Minibinder design against a Streptosporangiaceae CBS domain-containing protein

The chemical problem at this site is to satisfy exposed strand backbone, nonpolar side chains and scattered charges all at once. The target is a CBS domain-containing protein from Streptosporangiaceae, possibly just one domain of it, and the binder has 88 residues. All structures and binding outcomes here are computed, not measured.

Target sequence: MQVKDVMGTVAIAVRQNASFAELVATMRRFKVGAVAVIDADRRPVGVVSEDDLLLKEIGDHRHGAALLQSRKRREEQHKAAGAFAGQIMTSPAITVTAGTPVREAARLMHAHRIKQLPVIDAMTGKIVGTVHQGDLLKIFQ

Starting binder: SESERNDRIQDKLQDLISDIGKKAGLPESSSEFVLIIPNLPKMSADKVFKAAMEFLRALGEDLGEDYKKKLEEKREELKEKVKEIMAQ

The predicted pose of the binder on its target:
């Protein structure tokens, strides 16, 4: 079973200037836990997840304490303070193709602790869809 | 090539969706959201039209009945233009 057999019939992507509020609203409207972020040429540059949005909330509450910690933690705070998808996203994007085996897509999601993978055209690198962790459950049907 | 045709059709579809959305009352920021349809060149125009309408309805869900009415008034324009795009 391949990614093309389980991925949705449509996918939602966002450009880097999508606001935090619009991302939250869109995830609820389209019932997705993550959205792919694309550049002007429709190539994936990252993914915004509900966890990325929650990190912004947690970072705001712990701002003062975190200033005394590692550079890595400071980067997480700057990411959480970002107002737009390009600033909030997890990057680089981890991608697959339509022919990728579902088991490999599941392995990638687990290894990188992500719940969605942009699906690209192998020749152009352009997004052609997305596969979500929930889509993989279709292998049991 | 199929990749070039797919790319061209995706771009034209996105431009059309953005235009219809703006005419119906979506803010300019809504153009940051993109509908991606796998295997677009092989899709029927009717299925592409229905996906575009559903996407536009979802984008403006919070704008209320005024938006929904204006979007429905543009239904036939969207359908005709999708047919034109898919014929290329």
């Amino acid at each position: 079973m391949q990614v093309k057999d389980v991925m949705g019939t449509v996918a939602i992507a966002v450009r880097q200037n999508a606001s935090f509020a619009e991302l939250v609203a869109t995830m609820r409207r389209f019932k997705v836990g993550a959205v792919a972020v694309i550049d002007a040429d429709r190539r994936p540059v990252g993914v915004v997840s509900e966890d990325d949005l929650l990190l912004k909330e947690i970072g705001d509450h712990r701002h003062g304490a975190a200033l005394l910690q590692s550079r890595k933690r400071r980067e997480e705070q700057h990411k959480a303070a970002g107002a737009f998808a390009g600033q909030i996203m997890t990057s680089p994007a981890i991608t697959v193709t339509a022919g990728t085996p579902v088991r490999e897509a599941a392995r990638l999601m687990h290894a990188h602790r992500i719940k969605q993978l942009p699906v690209i055209d192998a020749m152009t690198g352009k997004i052609v869809g997305t596969v979500h962790q929930g889509d993989l459950l279709k292998i049991f049907q | 090539s199929e990749s070039e045709r797919n790319d061209r059709i995706q771009d034209k579809l996105q431009d059309l969706i953005s235009d219809i959305g703006k005419k119906a009352g979506l803010p300019e920021s809504s153009s940051e959201f993109v509908l991606i349809i796998p295997n677009l060149p092989k899709m029927s125009a009717d299925k592409v039209f229905k996906a575009a309408m559903e996407f536009l309805r979802a984008l403006g869900e919070d704008l209320g009945e005024d938006y929904k009415k204006k979007l429905e008034e543009k239904r036939e324009e969207l359908k005709e233009k999708v047919k034109e795009i898919m014929a290329q």

The binder pairs a strand with the target backbone at Ala11 and Ala13. Its first helix faces target Arg42 and Lys126, and its third faces target Arg29 and Phe30. Each candidate makes one swap in the baseline, the best binder so far.

Candidate 1. Binder Glu61, which rests against target Arg29 from the third helix, changes to Asp. Predicted binding is about the same. The shorter acid only grazes Arg29, suggesting that this contact contributes little.

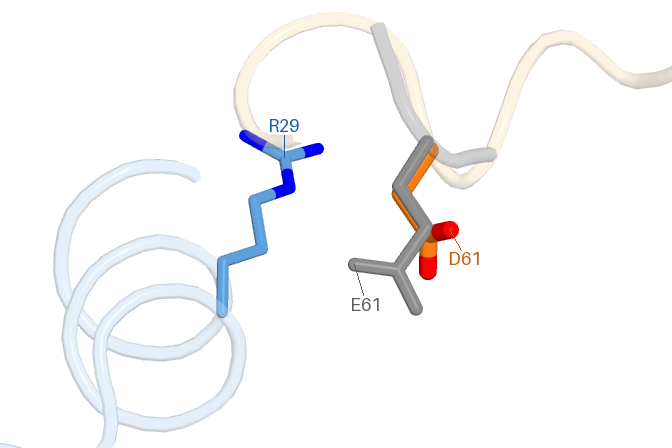
Binder Glu61 to Asp beside target Arg29, with the old side chain gray, the new one orange and target residues blue. Here and below, any dashes link polar atoms that lie close in one sampled model; the text counts only contacts that most of the models share.

Candidate 2. The swap is Leu59 to Tyr in the third helix, where Leu touches target Phe30 and its backbone hydrogen-bonds to target Arg29. The predicted effect is negative. Tyr keeps the hydrogen bond but loses Phe30, and its large, rigid ring may fit this space badly.

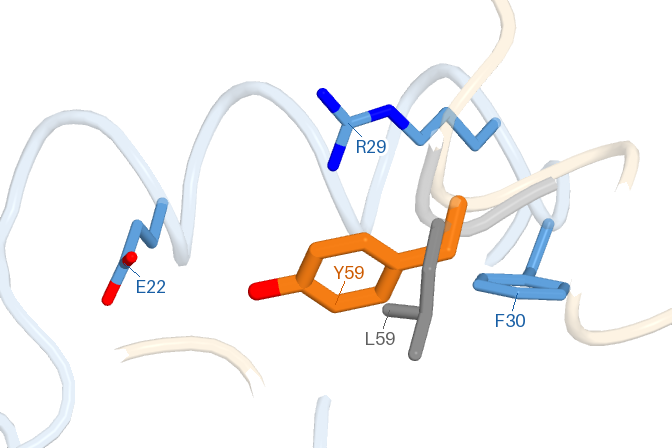
Leu59 to Tyr, with target Glu22, Arg29 and Phe30.

Candidate 3. Val34 to Met alters a strand residue that pairs with the backbone of target Ala13 and touches target Arg15 and Ile38. Predicted binding hardly moves. Met keeps the pairing and Ile38 while trading Arg15 for target Arg42, and binder Glu32 picks up Arg15, which may compensate.

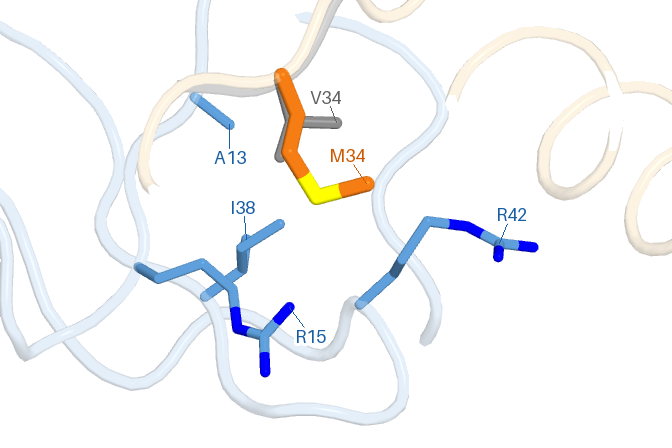
Val34 to Met, with target Ala13, Arg15, Ile38 and Arg42.

Candidate 4. Strand residue Ile36 pairs with target Ala11 and nestles against it and target Ile127 and Val128. Changing Ile36 to Met is predicted to impair binding. Met retains the pairing and reaches target Ile12 and Ala13, but leaves Val128 to binder Pro38. A flexible, unbranched chain probably fits this patch and supports the strand less well.

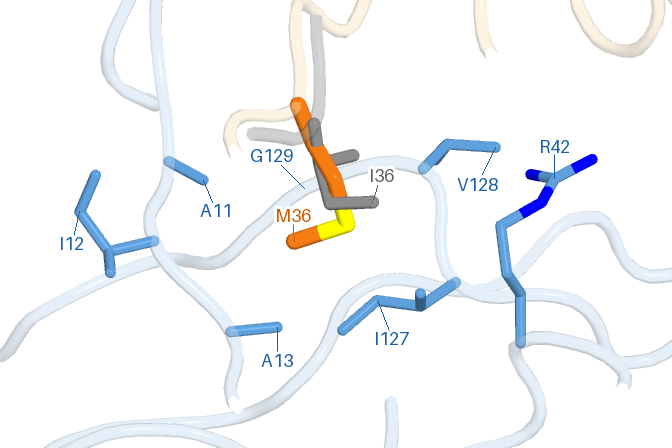
Ile36 to Met, with target Ala11, Ile12, Ala13, Ile127 and Val128.

Candidate 5. Asp7 to Gln replaces a first-helix acid that forms salt bridges with target Arg42 and Lys126. The result is a poorer predicted binder. Gln hydrogen-bonds to Arg42 and still touches Lys126, but both bridges vanish, so this basic patch appears to need the negative charge.

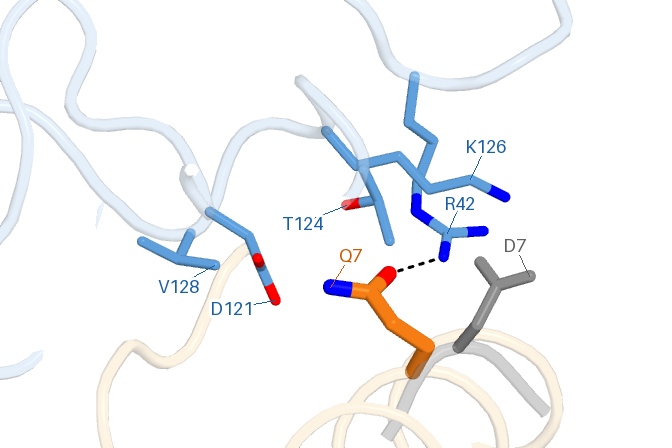
Asp7 to Gln, with target Arg42, Asp121 and Lys126.

Candidate 6. Ala58, a third-helix residue touching target Phe30, changes to Phe. This is predicted to impair binding. The new ring meets Phe30, but binder Phe55 and Leu59 lose it, and Leu59 loses its bond to target Arg29. The ring seems to crowd out its neighbors.

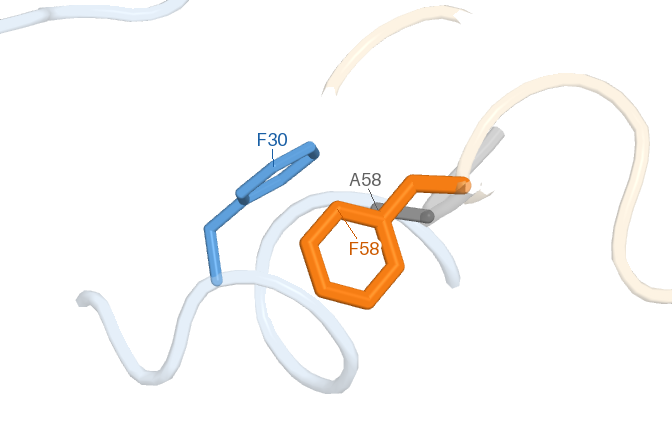
Ala58 to Phe, with target Phe30.

Candidate 7. Asp62 to Glu lengthens a third-helix acid that forms a salt bridge with target Arg29. The predicted effect is neutral. Glu finds no lasting partner, and the bond from binder Leu59 to Arg29 also goes. These polar contacts may be worth little because water competes for them.

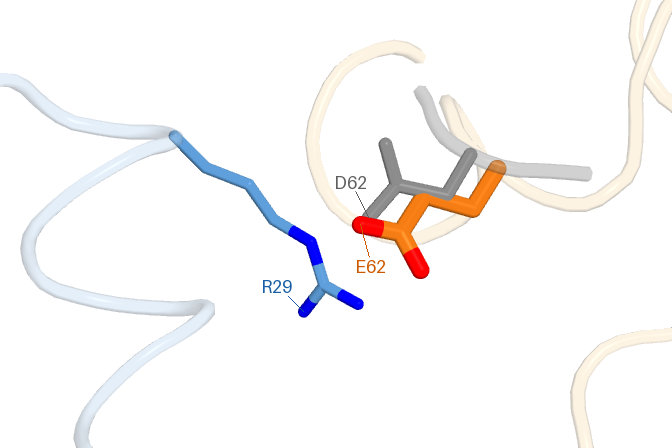
Asp62 to Glu, with target Arg29.

Candidate 8. Val34 to Ile revisits the strand position that pairs with target Ala13 and touches target Arg15 and Ile38. Predicted binding holds level. Ile preserves these contacts and also leans on Ala13. As with Met, a larger nonpolar side chain seems tolerated but unrewarded.

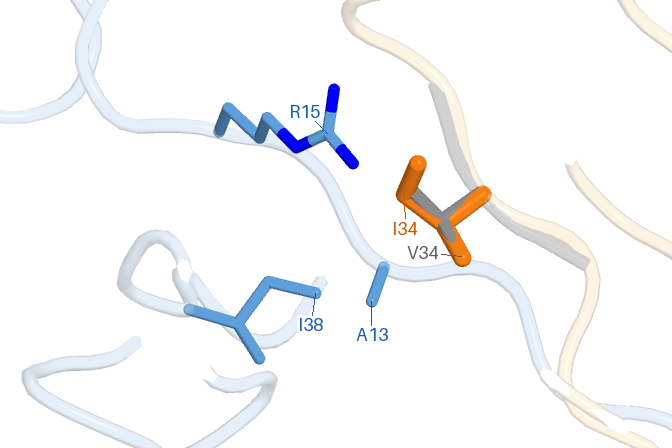
Val34 to Ile, with target Ala13, Arg15 and Ile38.

Candidate 9. Lys23, in the first helix and without persistent target contact, changes to Arg. The prediction is essentially unchanged. Arg also stays clear of the target and keeps the same charge, which probably explains the tie.

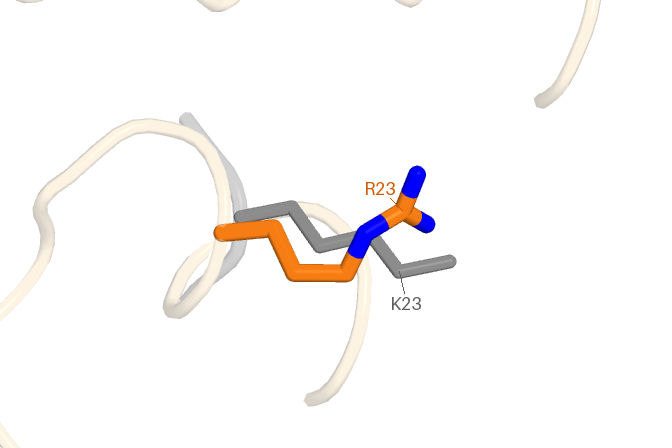
Lys23 to Arg, with no target residue near enough to draw.

Candidate 10. Leu35 to Val shortens a strand side chain lying against target Val10. The predicted effect is negative. Val only brushes target Val10 and Ala11, while binder Leu59 and Glu61 lose contact with target Arg29. The likeliest cause is too little reach for good nonpolar packing.

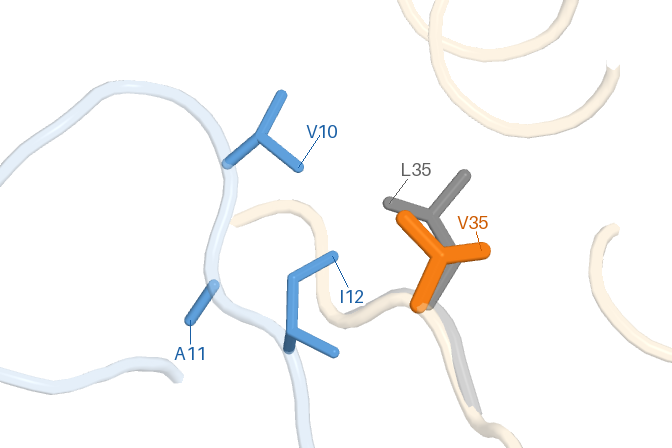
Leu35 to Val, with target Val10, Ala11 and Ile12.

Candidate 11. Strand residue Ile37 skims target Thr9, Val10 and Val128. Swapping Ile37 to Phe leaves predicted binding much as it is. Phe settles against Val10, binder Pro38 gains Val10 and Val128, and binder Glu61 leaves target Arg29. The added contacts bring no evident benefit.

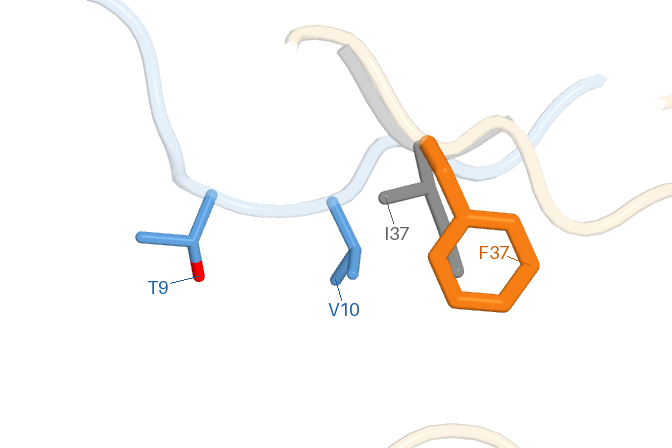
Ile37 to Phe, with target Thr9 and Val10.

Candidate 12. Leu59 to Gln makes a polar residue of one that touches target Phe30 and bonds to target Arg29 through its backbone. The predicted effect is negligible. Like Tyr, Gln keeps the bond and loses Phe30, so that loss alone cannot explain candidate 2. Being closer to Leu in size may help Gln fit.

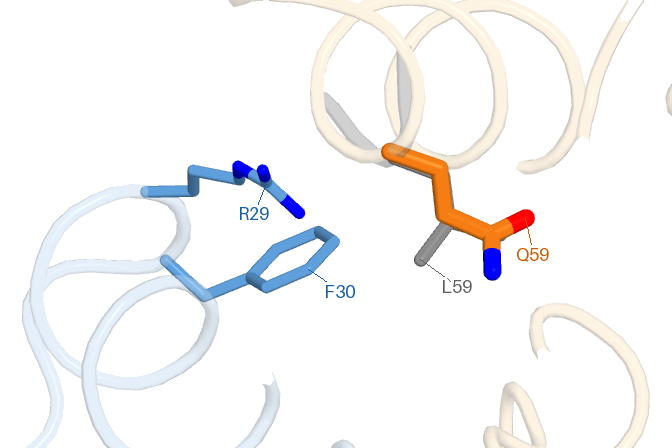
Leu59 to Gln, with target Arg29 and Phe30.

Candidate 13. Phe55 to Ile replaces a third-helix ring that contacts target Ile12 and Phe30. This is a far poorer predicted binder. Ile keeps Phe30 but exchanges Ile12 for target Val10. Binder Glu32 loses its backbone pairing with target Arg15 and approaches the like-charged target Glu22, while the first helix sheds packing contacts. Such scattered changes suggest that the ring anchors the whole pose.

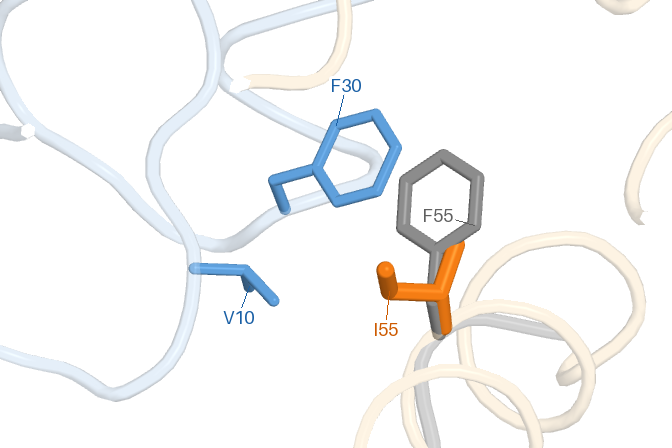
Phe55 to Ile, with target Val10 and Phe30 and the old binder laid onto the new pose.

Candidate 14. Pro38, which ends the strand against target Met7 and Thr9, changes to Ala. Predicted binding stays about level. Ala has the backbone NH that Pro lacks and now pairs with Thr9, which binder Met43 also touches. Losing Met7 and the rigidity of Pro may offset those gains.

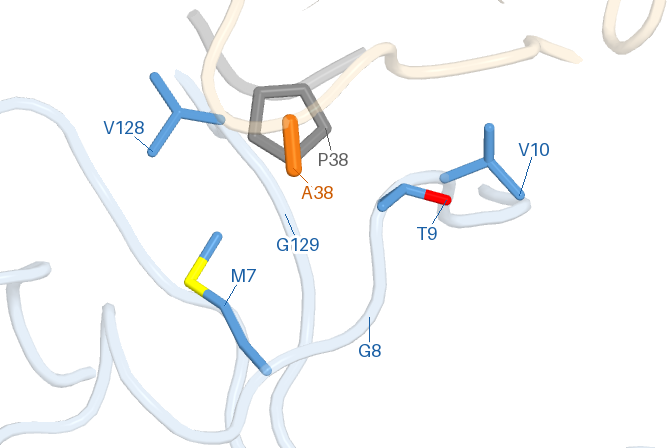
Pro38 to Ala, with target Met7, Gly8, Thr9 and Val10.

Candidate 15. Ala58 to Leu enlarges the small third-helix residue touching target Phe30. The swap is predicted to improve binding and enters the baseline. Leu contacts Phe30 without dislodging binder Phe55 or Leu59, although binder Glu61 leaves target Arg29. It probably covers more of the ring than Ala without the crowding seen with Phe.

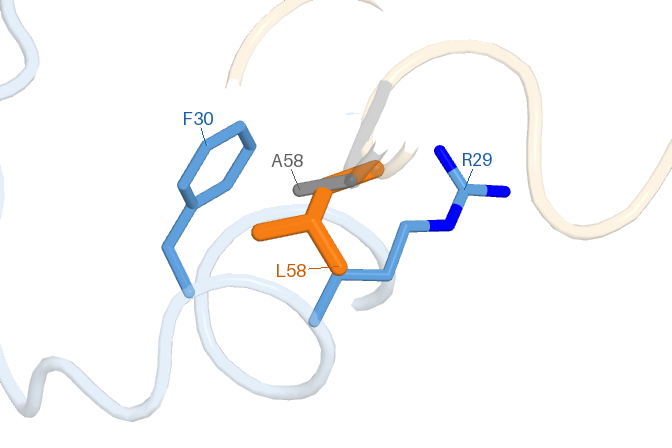
Ala58 to Leu, with target Arg29 and Phe30.

Candidate 16. With Leu58 in place, Leu59 to Ala trims its neighbor, which touches target Phe30 and bonds to target Arg29. The predicted effect is strongly negative. The backbone bond survives, but Ala loses Phe30, and binder Phe33 loses target Ala18 and Thr26. Since Gln is tolerated on the earlier baseline, position 59 may need moderate bulk to support nearby packing.

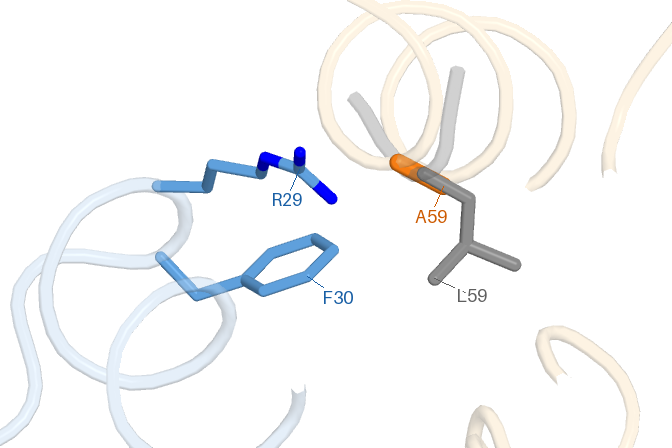
Leu59 to Ala, with target Arg29 and Phe30.

Candidate 17. Ile36 to Gln puts an amide at the strand position that pairs with target Ala11 and touches target Ile127 and Val128. It is predicted to impair binding severely. Gln keeps these contacts and even hydrogen-bonds to the Ile127 backbone. That bond probably cannot repay the cost of burying a polar group, and Gln, like Met, lacks the branching of Ile.

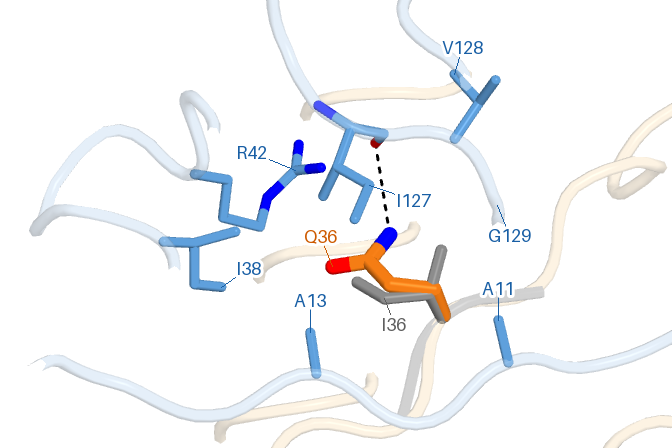
Ile36 to Gln, with target Ala11, Ile127 and Val128.

Candidate 18. Phe33, just before the strand, lies against target Val14, Ala18, Glu22 and Thr26. Changing Phe33 to Asn gives a better predicted binder and a new baseline. Asn hydrogen-bonds to Glu22, touches target Arg15 and Ala18, and takes over backbone pairing with Arg15 from binder Glu32, which also leaves target Asn17. Binder Leu35 now pairs with target Ala13. The strand has slid by one residue, so the gain may owe as much to the new alignment as to the amide.

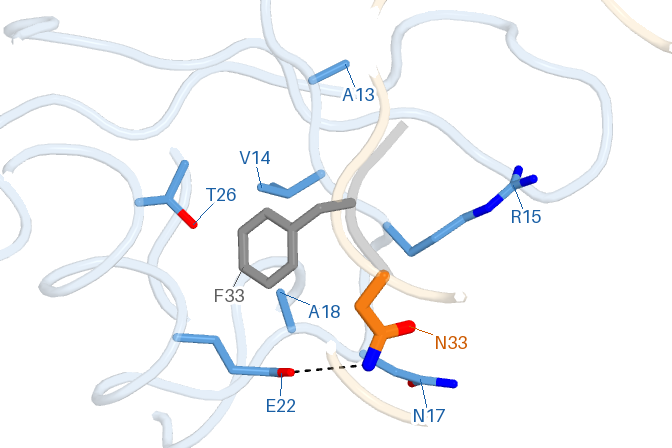
Phe33 to Asn, with target Val14, Arg15, Ala18, Glu22 and Thr26.

The best design is candidate 18, carrying Ala58 to Leu and Phe33 to Asn. It is a far better predicted binder than the start, and its interface is modelled with confidence.

Final binder: SESERNDRIQDKLQDLISDIGKKAGLPESSSENVLIIPNLPKMSADKVFKAAMEFLRLLGEDLGEDYKKKLEEKREELKEKVKEIMAQ

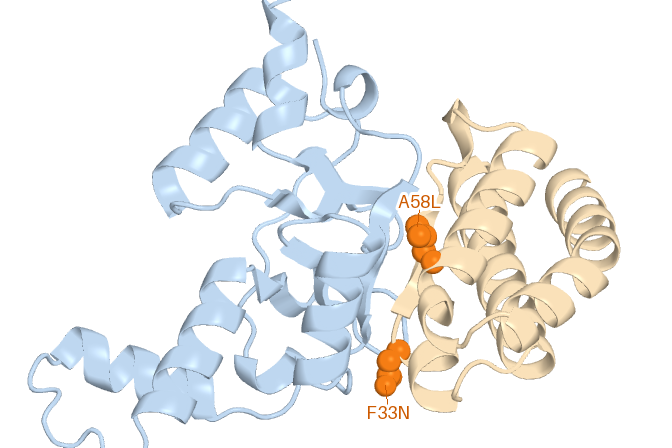
The final complex, with the target pale blue, the binder pale orange and side chains that differ from the start as orange spheres.

The predictions favor a strand paired along target Thr9, Ala11, Ala13 and Arg15, served in the final binder by Asn39, Ile37, Leu35 and Asn33, with the last also bonding to target Glu22. The residue facing target Ala11, Ile127 and Val128 does best branched and nonpolar, and the one over target Val10 does better as Leu than Val. Those preferences come from before the strand slides, and Ile37 and Ile36 now fill the respective roles.

Around target Phe30, the predictions favor an aromatic ring at binder position 55, Leu at 58 and a medium-sized side chain at 59. Target Arg42 and Lys126 call for an acid at binder position 7, whereas the acids near target Arg29 appear to matter less. The choices to avoid are Met or Gln against target Ile127, loss of the ring at 55 or the charge at 7, Phe at 58, and Tyr or Ala at 59.